The target is a bacterial HTH hxlR-type domain-containing protein.

Target sequence: MAENKFSDEKTIARCVPMSRLQSVIGGKWKILILWYVAFYRVQRFGELMRRLDGITQSTLTKQLRELEQDGFLHREVYKEIPPKVEYSLTAFGESFIPVLQTMMEWSETWLCPEYQNPYQKNP

Starting binder sequence: PKPPSAEKLKRNAKKYSEMSDELIEYFKERAKNTKSPKDKEIYLGIIETTKKLKKSSEEFYKEQIKLKE

No binding was measured, and all structures and outcomes described here are computed predictions.

## Trial 1: I47V/K52S

Would the I47V/K52S variant bind the target less well than the starting design, our first reference?

Prediction: No, about as well. The binder's Ile47 and Lys52, both in helix 2, make no lasting contact with the target, and neither do their smaller replacements. The reference is unchanged.

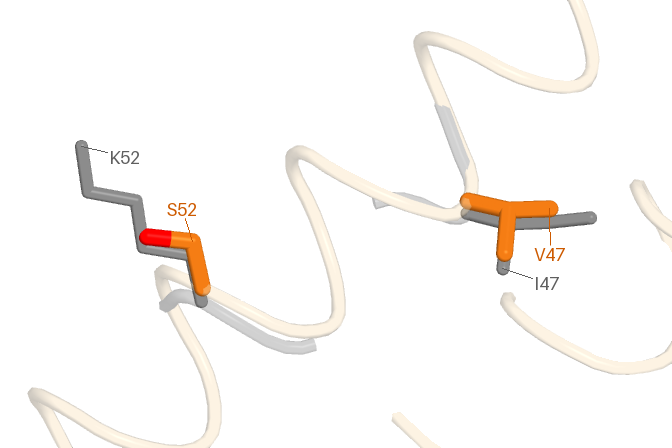
Close-up of I47V/K52S, with old side chains gray and new ones orange; target residues, blue in these views, are too distant to appear here. Each close-up shows one of several predicted models, with close polar atoms joined by dashes; the discussion ignores those that don't recur across predictions.

## Trial 2: P1F/N12V

Is binding impaired by P1F/N12V?

Prediction: Not at all; it is enhanced. At the binder's N-terminus, Pro1 only grazes the target's Trp110 and Leu111, whereas Phe1 rests against Trp110. In helix 1, Asn12's hydrogen bond to target Thr109 gives way to Val12 packing against target Glu108. The binder also gains a salt bridge from Arg11 to Glu108, and packing of Lys15 against Glu108 and Tyr16 against target Gln101.

Added nonpolar contact may outweigh the lost hydrogen bond, though neither substitution can be credited alone. This variant becomes the reference.

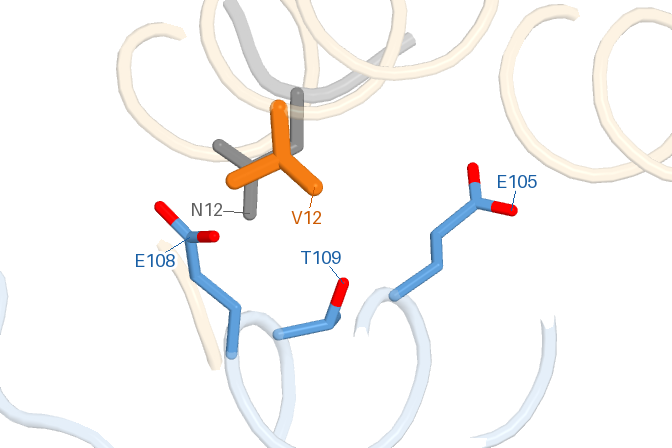
N12V beside target Glu105, Glu108 and Thr109.

## Trial 3: Y16H/L23M

Is complex formation favoured or disfavoured by Y16H/L23M?

Prediction: Disfavoured. In the reference's helix 1, Tyr16 lies across the target's Gln101, Met104, Glu105 and Glu108 and hydrogen-bonds to Glu108, while Leu23 meets target Ile97. The variant cannot be placed reliably on the target. Histidine may be too short to do tyrosine's job, but the more flexible Met23 could also contribute.

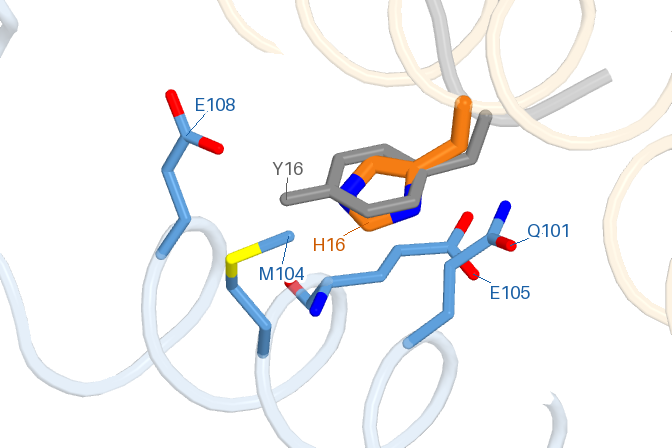
Y16H with target Gln101, Met104, Glu105 and Glu108.

## Trial 4: R30K/I42M

Would ordering R30K/I42M give me a better binder than I have now?

Prediction: No, a worse binder. The binder's Arg30, in helix 1, forms a salt bridge with target Glu94, and Ile42, in helix 2, sits against target Ala91. The variant's position is uncertain. Lysine keeps the charge but lacks arginine's broad hydrogen-bonding tip, and methionine is less rigid than isoleucine; either difference might matter.

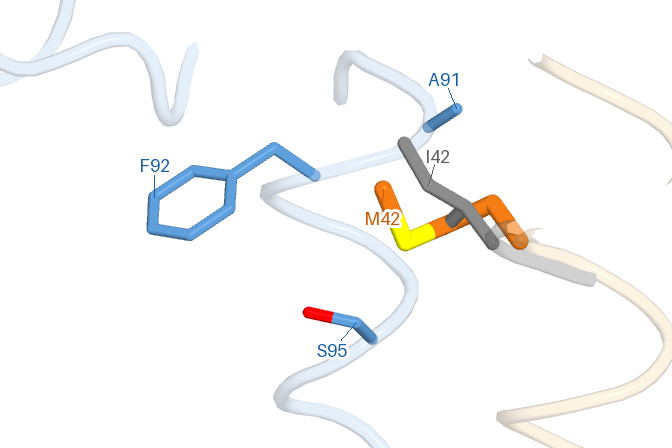
I42M near target Ala91, Phe92 and Ser95.

## Trial 5: M19K/S20A

Following M19K/S20A, how does the binder compare with the reference?

Prediction: It binds comparably. In helix 1, Met19 packs against target Gln101 and Ser20 hydrogen-bonds to it. Lys19 and Ala20 merely brush that residue, while the binder's Leu23 now leans on it. The original contacts appear dispensable, or are offset by the new one. The reference stays.

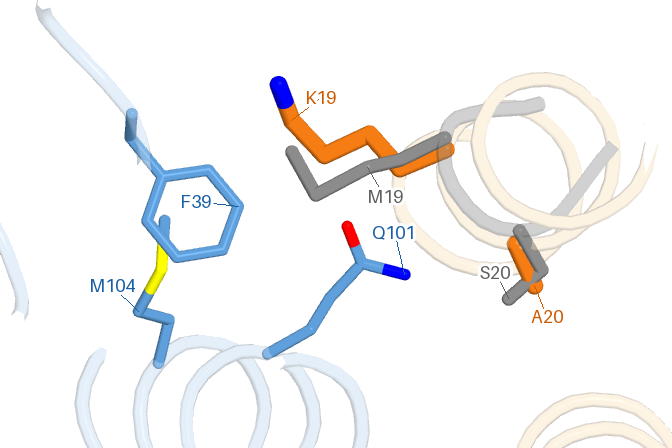
M19K/S20A with target Phe39, Gln101 and Met104.

## Trial 6: R11M/L23K

Does R11M/L23K compromise recognition of the target?

Prediction: Yes, recognition is compromised. Both positions are in helix 1. Arg11 forms salt bridges with the target's Glu108 and Glu114, whereas neutral Met11 hardly reaches Glu108. Leu23 lies against target Ile97, but Lys23 meets target Phe39 instead. The binder's Lys8 also loses its hydrogen bond to the backbone of target Thr109.

Removing a charge from an acidic patch and placing one at a nonpolar patch are both plausible costs.

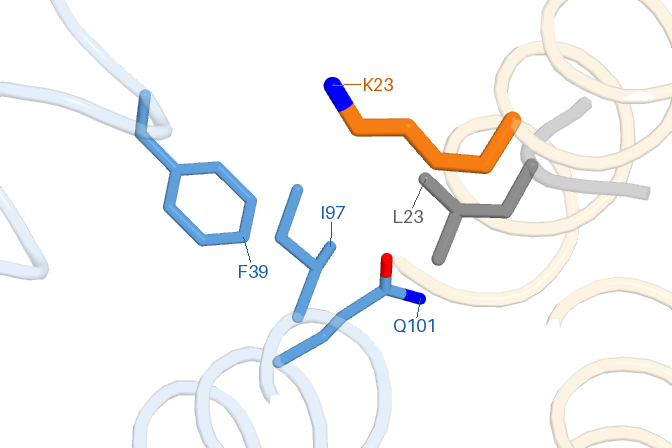
L23K among target Phe39, Ile97 and Gln101.

## Trial 7: S20A

Would the S20A variant bind less well than the reference?

Prediction: No, about as well. Without the hydroxyl, binder position 20 loses its hydrogen bond to target Gln101 and keeps only a glancing contact. The binder's Tyr16 also stops packing against Gln101. With the substitution now isolated, that hydrogen bond appears to add little, perhaps because water serves as an equally good partner. Ser20 is retained.

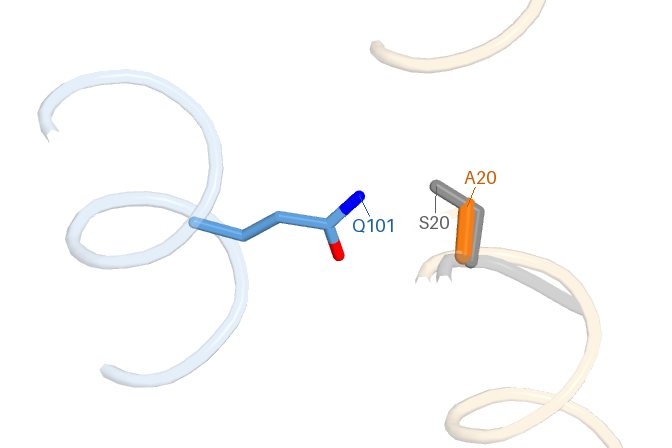
S20A next to target Gln101.

## Trial 8: V12F/Y61R

Is binding impaired by V12F/Y61R?

Prediction: Yes, impaired. The binder's Val12 sits against target Glu108. Tyr61, in helix 2, packs against target Glu105 and Thr109 and hydrogen-bonds to Thr109. No dependable arrangement emerges for the variant. Phenylalanine may crowd the space valine occupies, or arginine may replace the ring poorly despite the acidic neighbour.

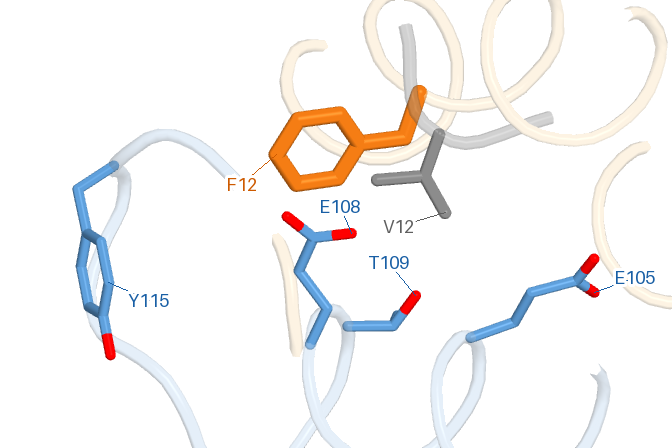
V12F with target Glu105, Glu108, Thr109 and Tyr115.

## Trial 9: P4S

Is complex formation favoured or disfavoured by P4S?

Prediction: Disfavoured. Pro4, in the binder's N-terminal loop, nestles against the target's Thr109 and Trp110. With serine there, the binding mode is unclear. Proline offers a nonpolar ring and restrains the backbone, so this single substitution probably costs packing, loop rigidity or both.

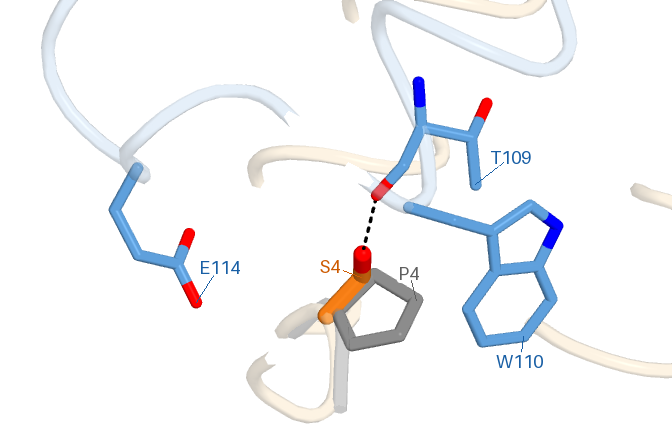
P4S near target Thr109, Trp110 and Glu114.

## Trial 10: Y16P/Y61M

Would ordering Y16P/Y61M give me a better binder?

Prediction: No, a much worse binder. Both binder tyrosines lose their rings, which cover the target's helix around Glu105, and their hydrogen bonds to target Glu108 and Thr109. The model finds no convincing complex. Proline may also distort helix 1, since it cannot donate a backbone hydrogen bond.

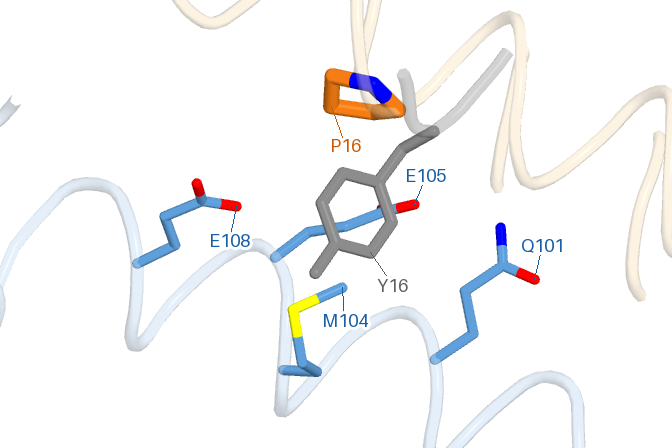
Y16P facing target Gln101, Met104, Glu105 and Glu108.

## Trial 11: T50W

Following T50W, how does the binder compare with the reference?

Prediction: It binds worse. Thr50, in helix 2, makes only light contact with target Pro98, and the tryptophan variant has no well-defined placement. A light contact need not mean spare room: the bulky indole may wedge the two surfaces apart.

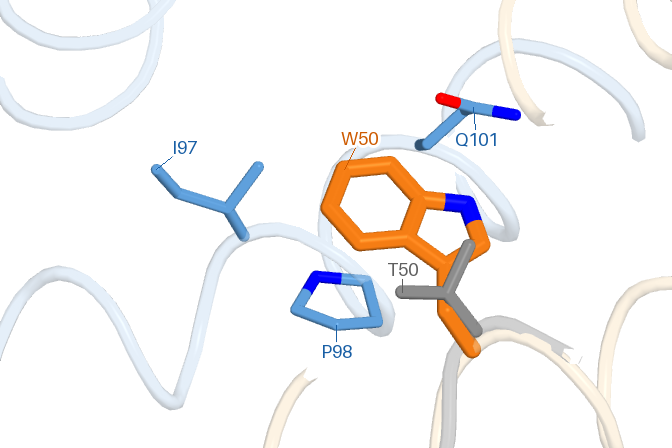
T50W beside target Ile97, Pro98 and Gln101.

## Trial 12: K15G/Y16F

Does K15G/Y16F compromise recognition of the target?

Prediction: Yes, it is compromised. The binder's Lys15 packs against target Glu108 and forms a salt bridge with it, and Tyr16 hydrogen-bonds to the same residue. The variant, whose contacts remain uncertain, keeps the ring but has neither polar group. That may leave Glu108 short of partners, and glycine may also loosen helix 1.

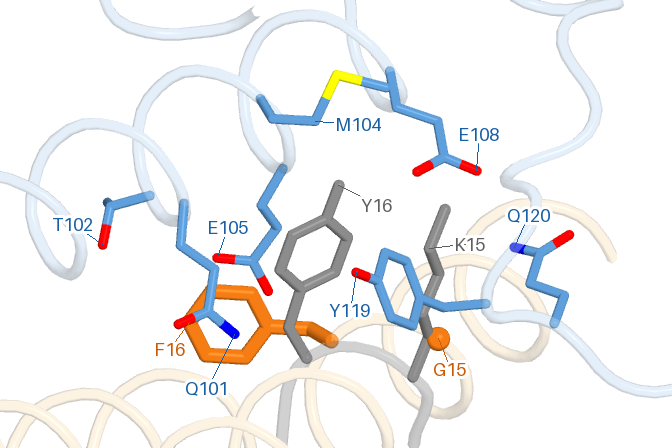
K15G/Y16F with target residues including Gln101, Met104, Glu105 and Glu108.

## Trial 13: L9N/R30E

Would the L9N/R30E variant bind less well than the reference?

Prediction: Yes, far less well. In helix 1, Leu9 only skims target Thr109, while Arg30 pairs with target Glu94. The variant is not docked with any certainty. Glu30 would turn an attraction into a repulsion, a likely cost, although asparagine's weak preference for helices could contribute too.

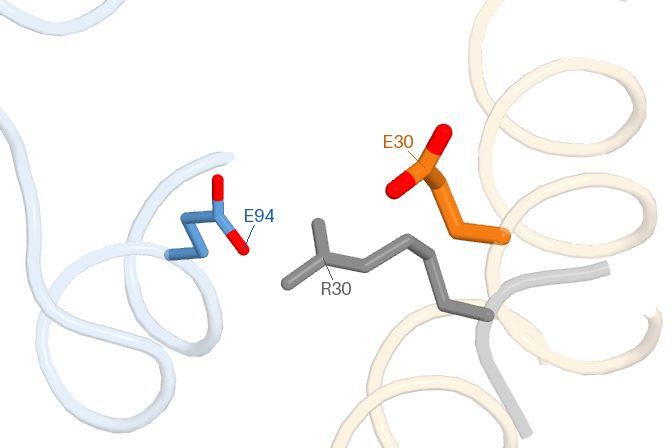
R30E opposite target Glu94.

## Trial 14: S5L

Is binding impaired by S5L?

Prediction: Yes, severely. Ser5, in the loop just before helix 1, has only a marginal contact with target Glu114, and the leucine variant yields no trustworthy complex. That contact does not explain so large an effect. Serine often caps the start of a helix, which leucine's side chain cannot do, so the cause may lie within the binder.

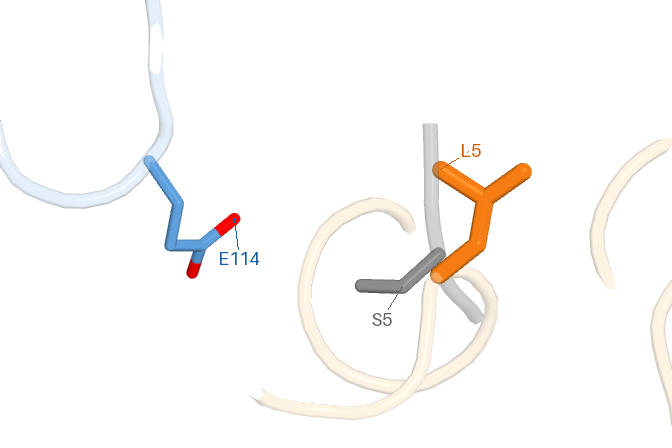
S5L near target Glu114, with the variant overlaid on the reference's pose.

## Trial 15: F1V

Is complex formation favoured or disfavoured by F1V?

Prediction: Neither; it is essentially unaffected. The binder's Phe1 rests against target Trp110, whereas Val1 just grazes Trp110 and Leu111. An aromatic ring therefore seems unnecessary at this terminus. The reference keeps Phe1.

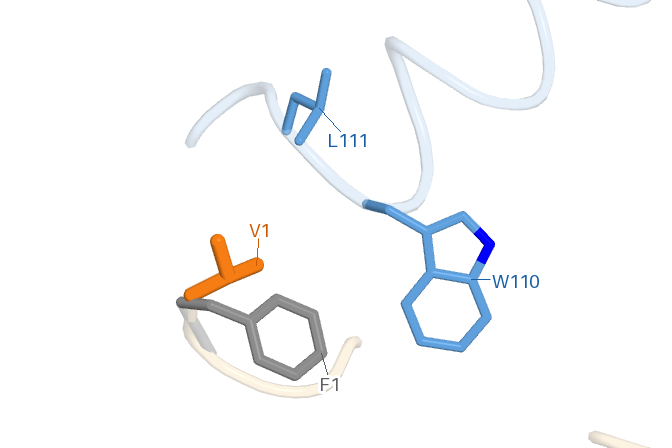
F1V beside target Trp110 and Leu111.

## Trial 16: Y16K/Y43V

Would ordering Y16K/Y43V give me a better binder?

Prediction: No, a much worse one. Besides Tyr16, this removes the binder's Tyr43, which lies in helix 2 against target Ala91. Where the variant would sit is unresolved. Lysine could suit the target's Glu105 and Glu108 in charge, but lacks a flat packing surface. Valine is shorter than tyrosine and may leave a gap.

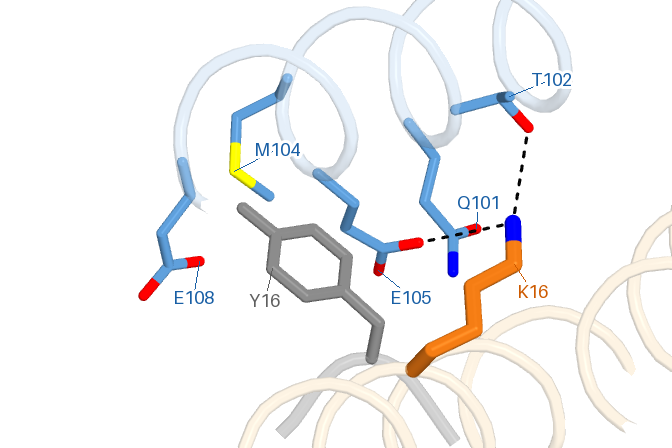
Y16K with target Gln101, Thr102, Met104, Glu105 and Glu108.

## Trial 17: L53Y

Following L53Y, how does the binder compare with the reference?

Prediction: It binds better. Leu53, in helix 2, packs against target Pro98, and Tyr53 keeps that contact. The binder's Tyr61 also gains a hydrogen bond to target Glu105. Aromatic rings often stack well on proline, and this one may help seat helix 2. The variant becomes the reference.

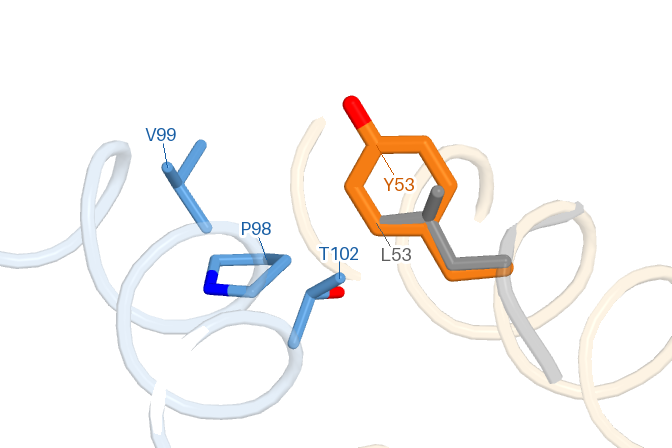
L53Y with target Pro98, Val99 and Thr102.

## Trial 18: F1P/Y16S

Does F1P/Y16S compromise recognition of the target?

Prediction: Yes, greatly. The binder gives up Phe1, which contacts target Trp110, and Tyr16, which covers target Gln101, Met104 and Glu105 and hydrogen-bonds to Glu108. No reliable structure of the complex results. Serine has a hydroxyl but little of tyrosine's reach or surface. It is the likelier cause, since position 1 tolerates valine, but the pair is not separated.

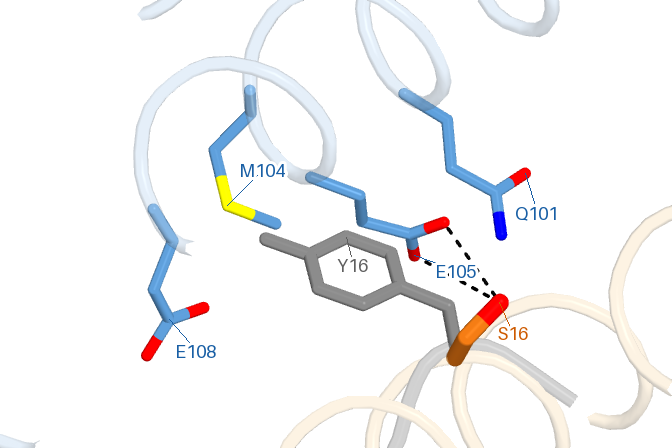
Y16S near target Gln101, Met104, Glu105 and Glu108.

## Trial 19: K2N/I46S

Would the K2N/I46S variant bind less well than the reference?

Prediction: No, it would bind far better. In the binder's N-terminal loop, Lys2 has no stable contact, while Asn2 lightly touches target Thr109 and Trp110. In helix 2, Ile46 packs against target Glu94, Ser95 and Pro98, whereas Ser46 only brushes the last two. Meanwhile, the binder's Leu23 gains contact with Pro98, and its Tyr26 packs against and hydrogen-bonds to Glu94.

A smaller residue at 46 may let helix 1 settle closer to the target, though Asn2 could share the credit. Both substitutions are kept.

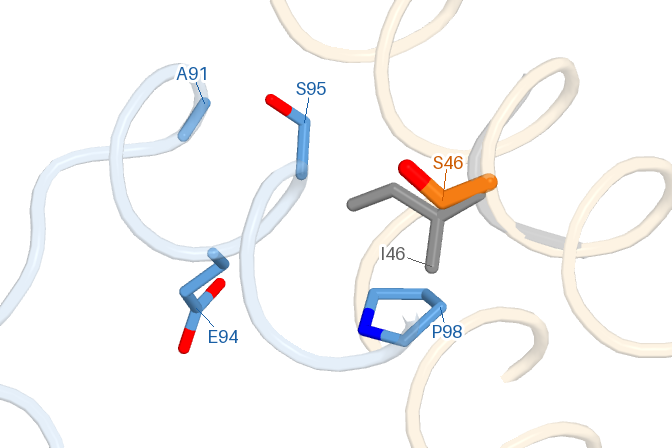
I46S with target Ala91, Glu94, Ser95 and Pro98.

## The resulting design and what the target favours

The best design carries P1F/K2N/N12V/I46S/L53Y. It is predicted to bind far better than the starting design, with a confidently modelled interface.

Final binder sequence: FNPPSAEKLKRVAKKYSEMSDELIEYFKERAKNTKSPKDKEIYLGSIETTKKYKKSSEEFYKEQIKLKE

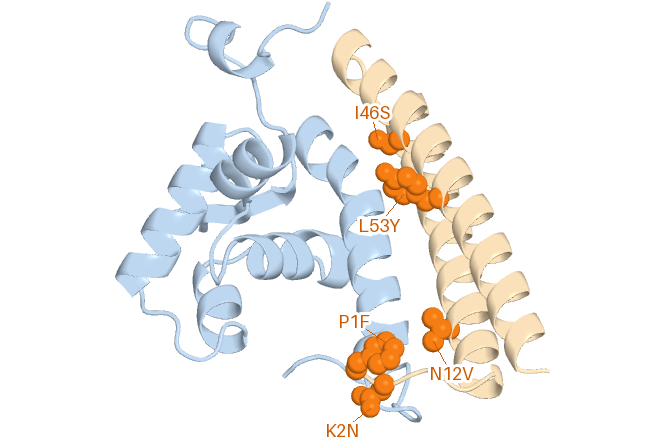
The final complex, with the target pale blue, the binder pale orange and side chains that differ from the start shown as orange spheres.

The predictions favour a binder that covers the target's helical surface from Ala91 to Trp110 and supplies partners for its glutamates. Around target Glu105 and Glu108, they favour tyrosines at binder positions 16 and 61, combining packing with hydrogen bonding, and a positive charge at 15. Around target Glu94, they favour Arg30, supported by Tyr26 and Tyr43. Every variant replacing Tyr16 or Arg30 fares worse, although each carries a second substitution.

The target's nonpolar Ile97, Pro98 and Val99 are well served by the binder's Leu23 and Tyr53, with a small residue at 46 apparently leaving useful room. At the other end, the predictions favour Pro4 against target Trp110 and Ser5 beside target Glu114, while the binder's Lys8 hydrogen-bonds to the target's backbone. Binder positions 1, 19, 20, 47 and 52 tolerate the substitutions tried in Trials 1, 5, 7 and 15.

The clearest things to avoid, according to single substitutions, are serine at binder position 4, leucine at 5 and tryptophan at 50. Paired substitutions also argue against proline or glycine within helix 1, removing positive charge near the target's glutamates, and placing an acid opposite target Glu94.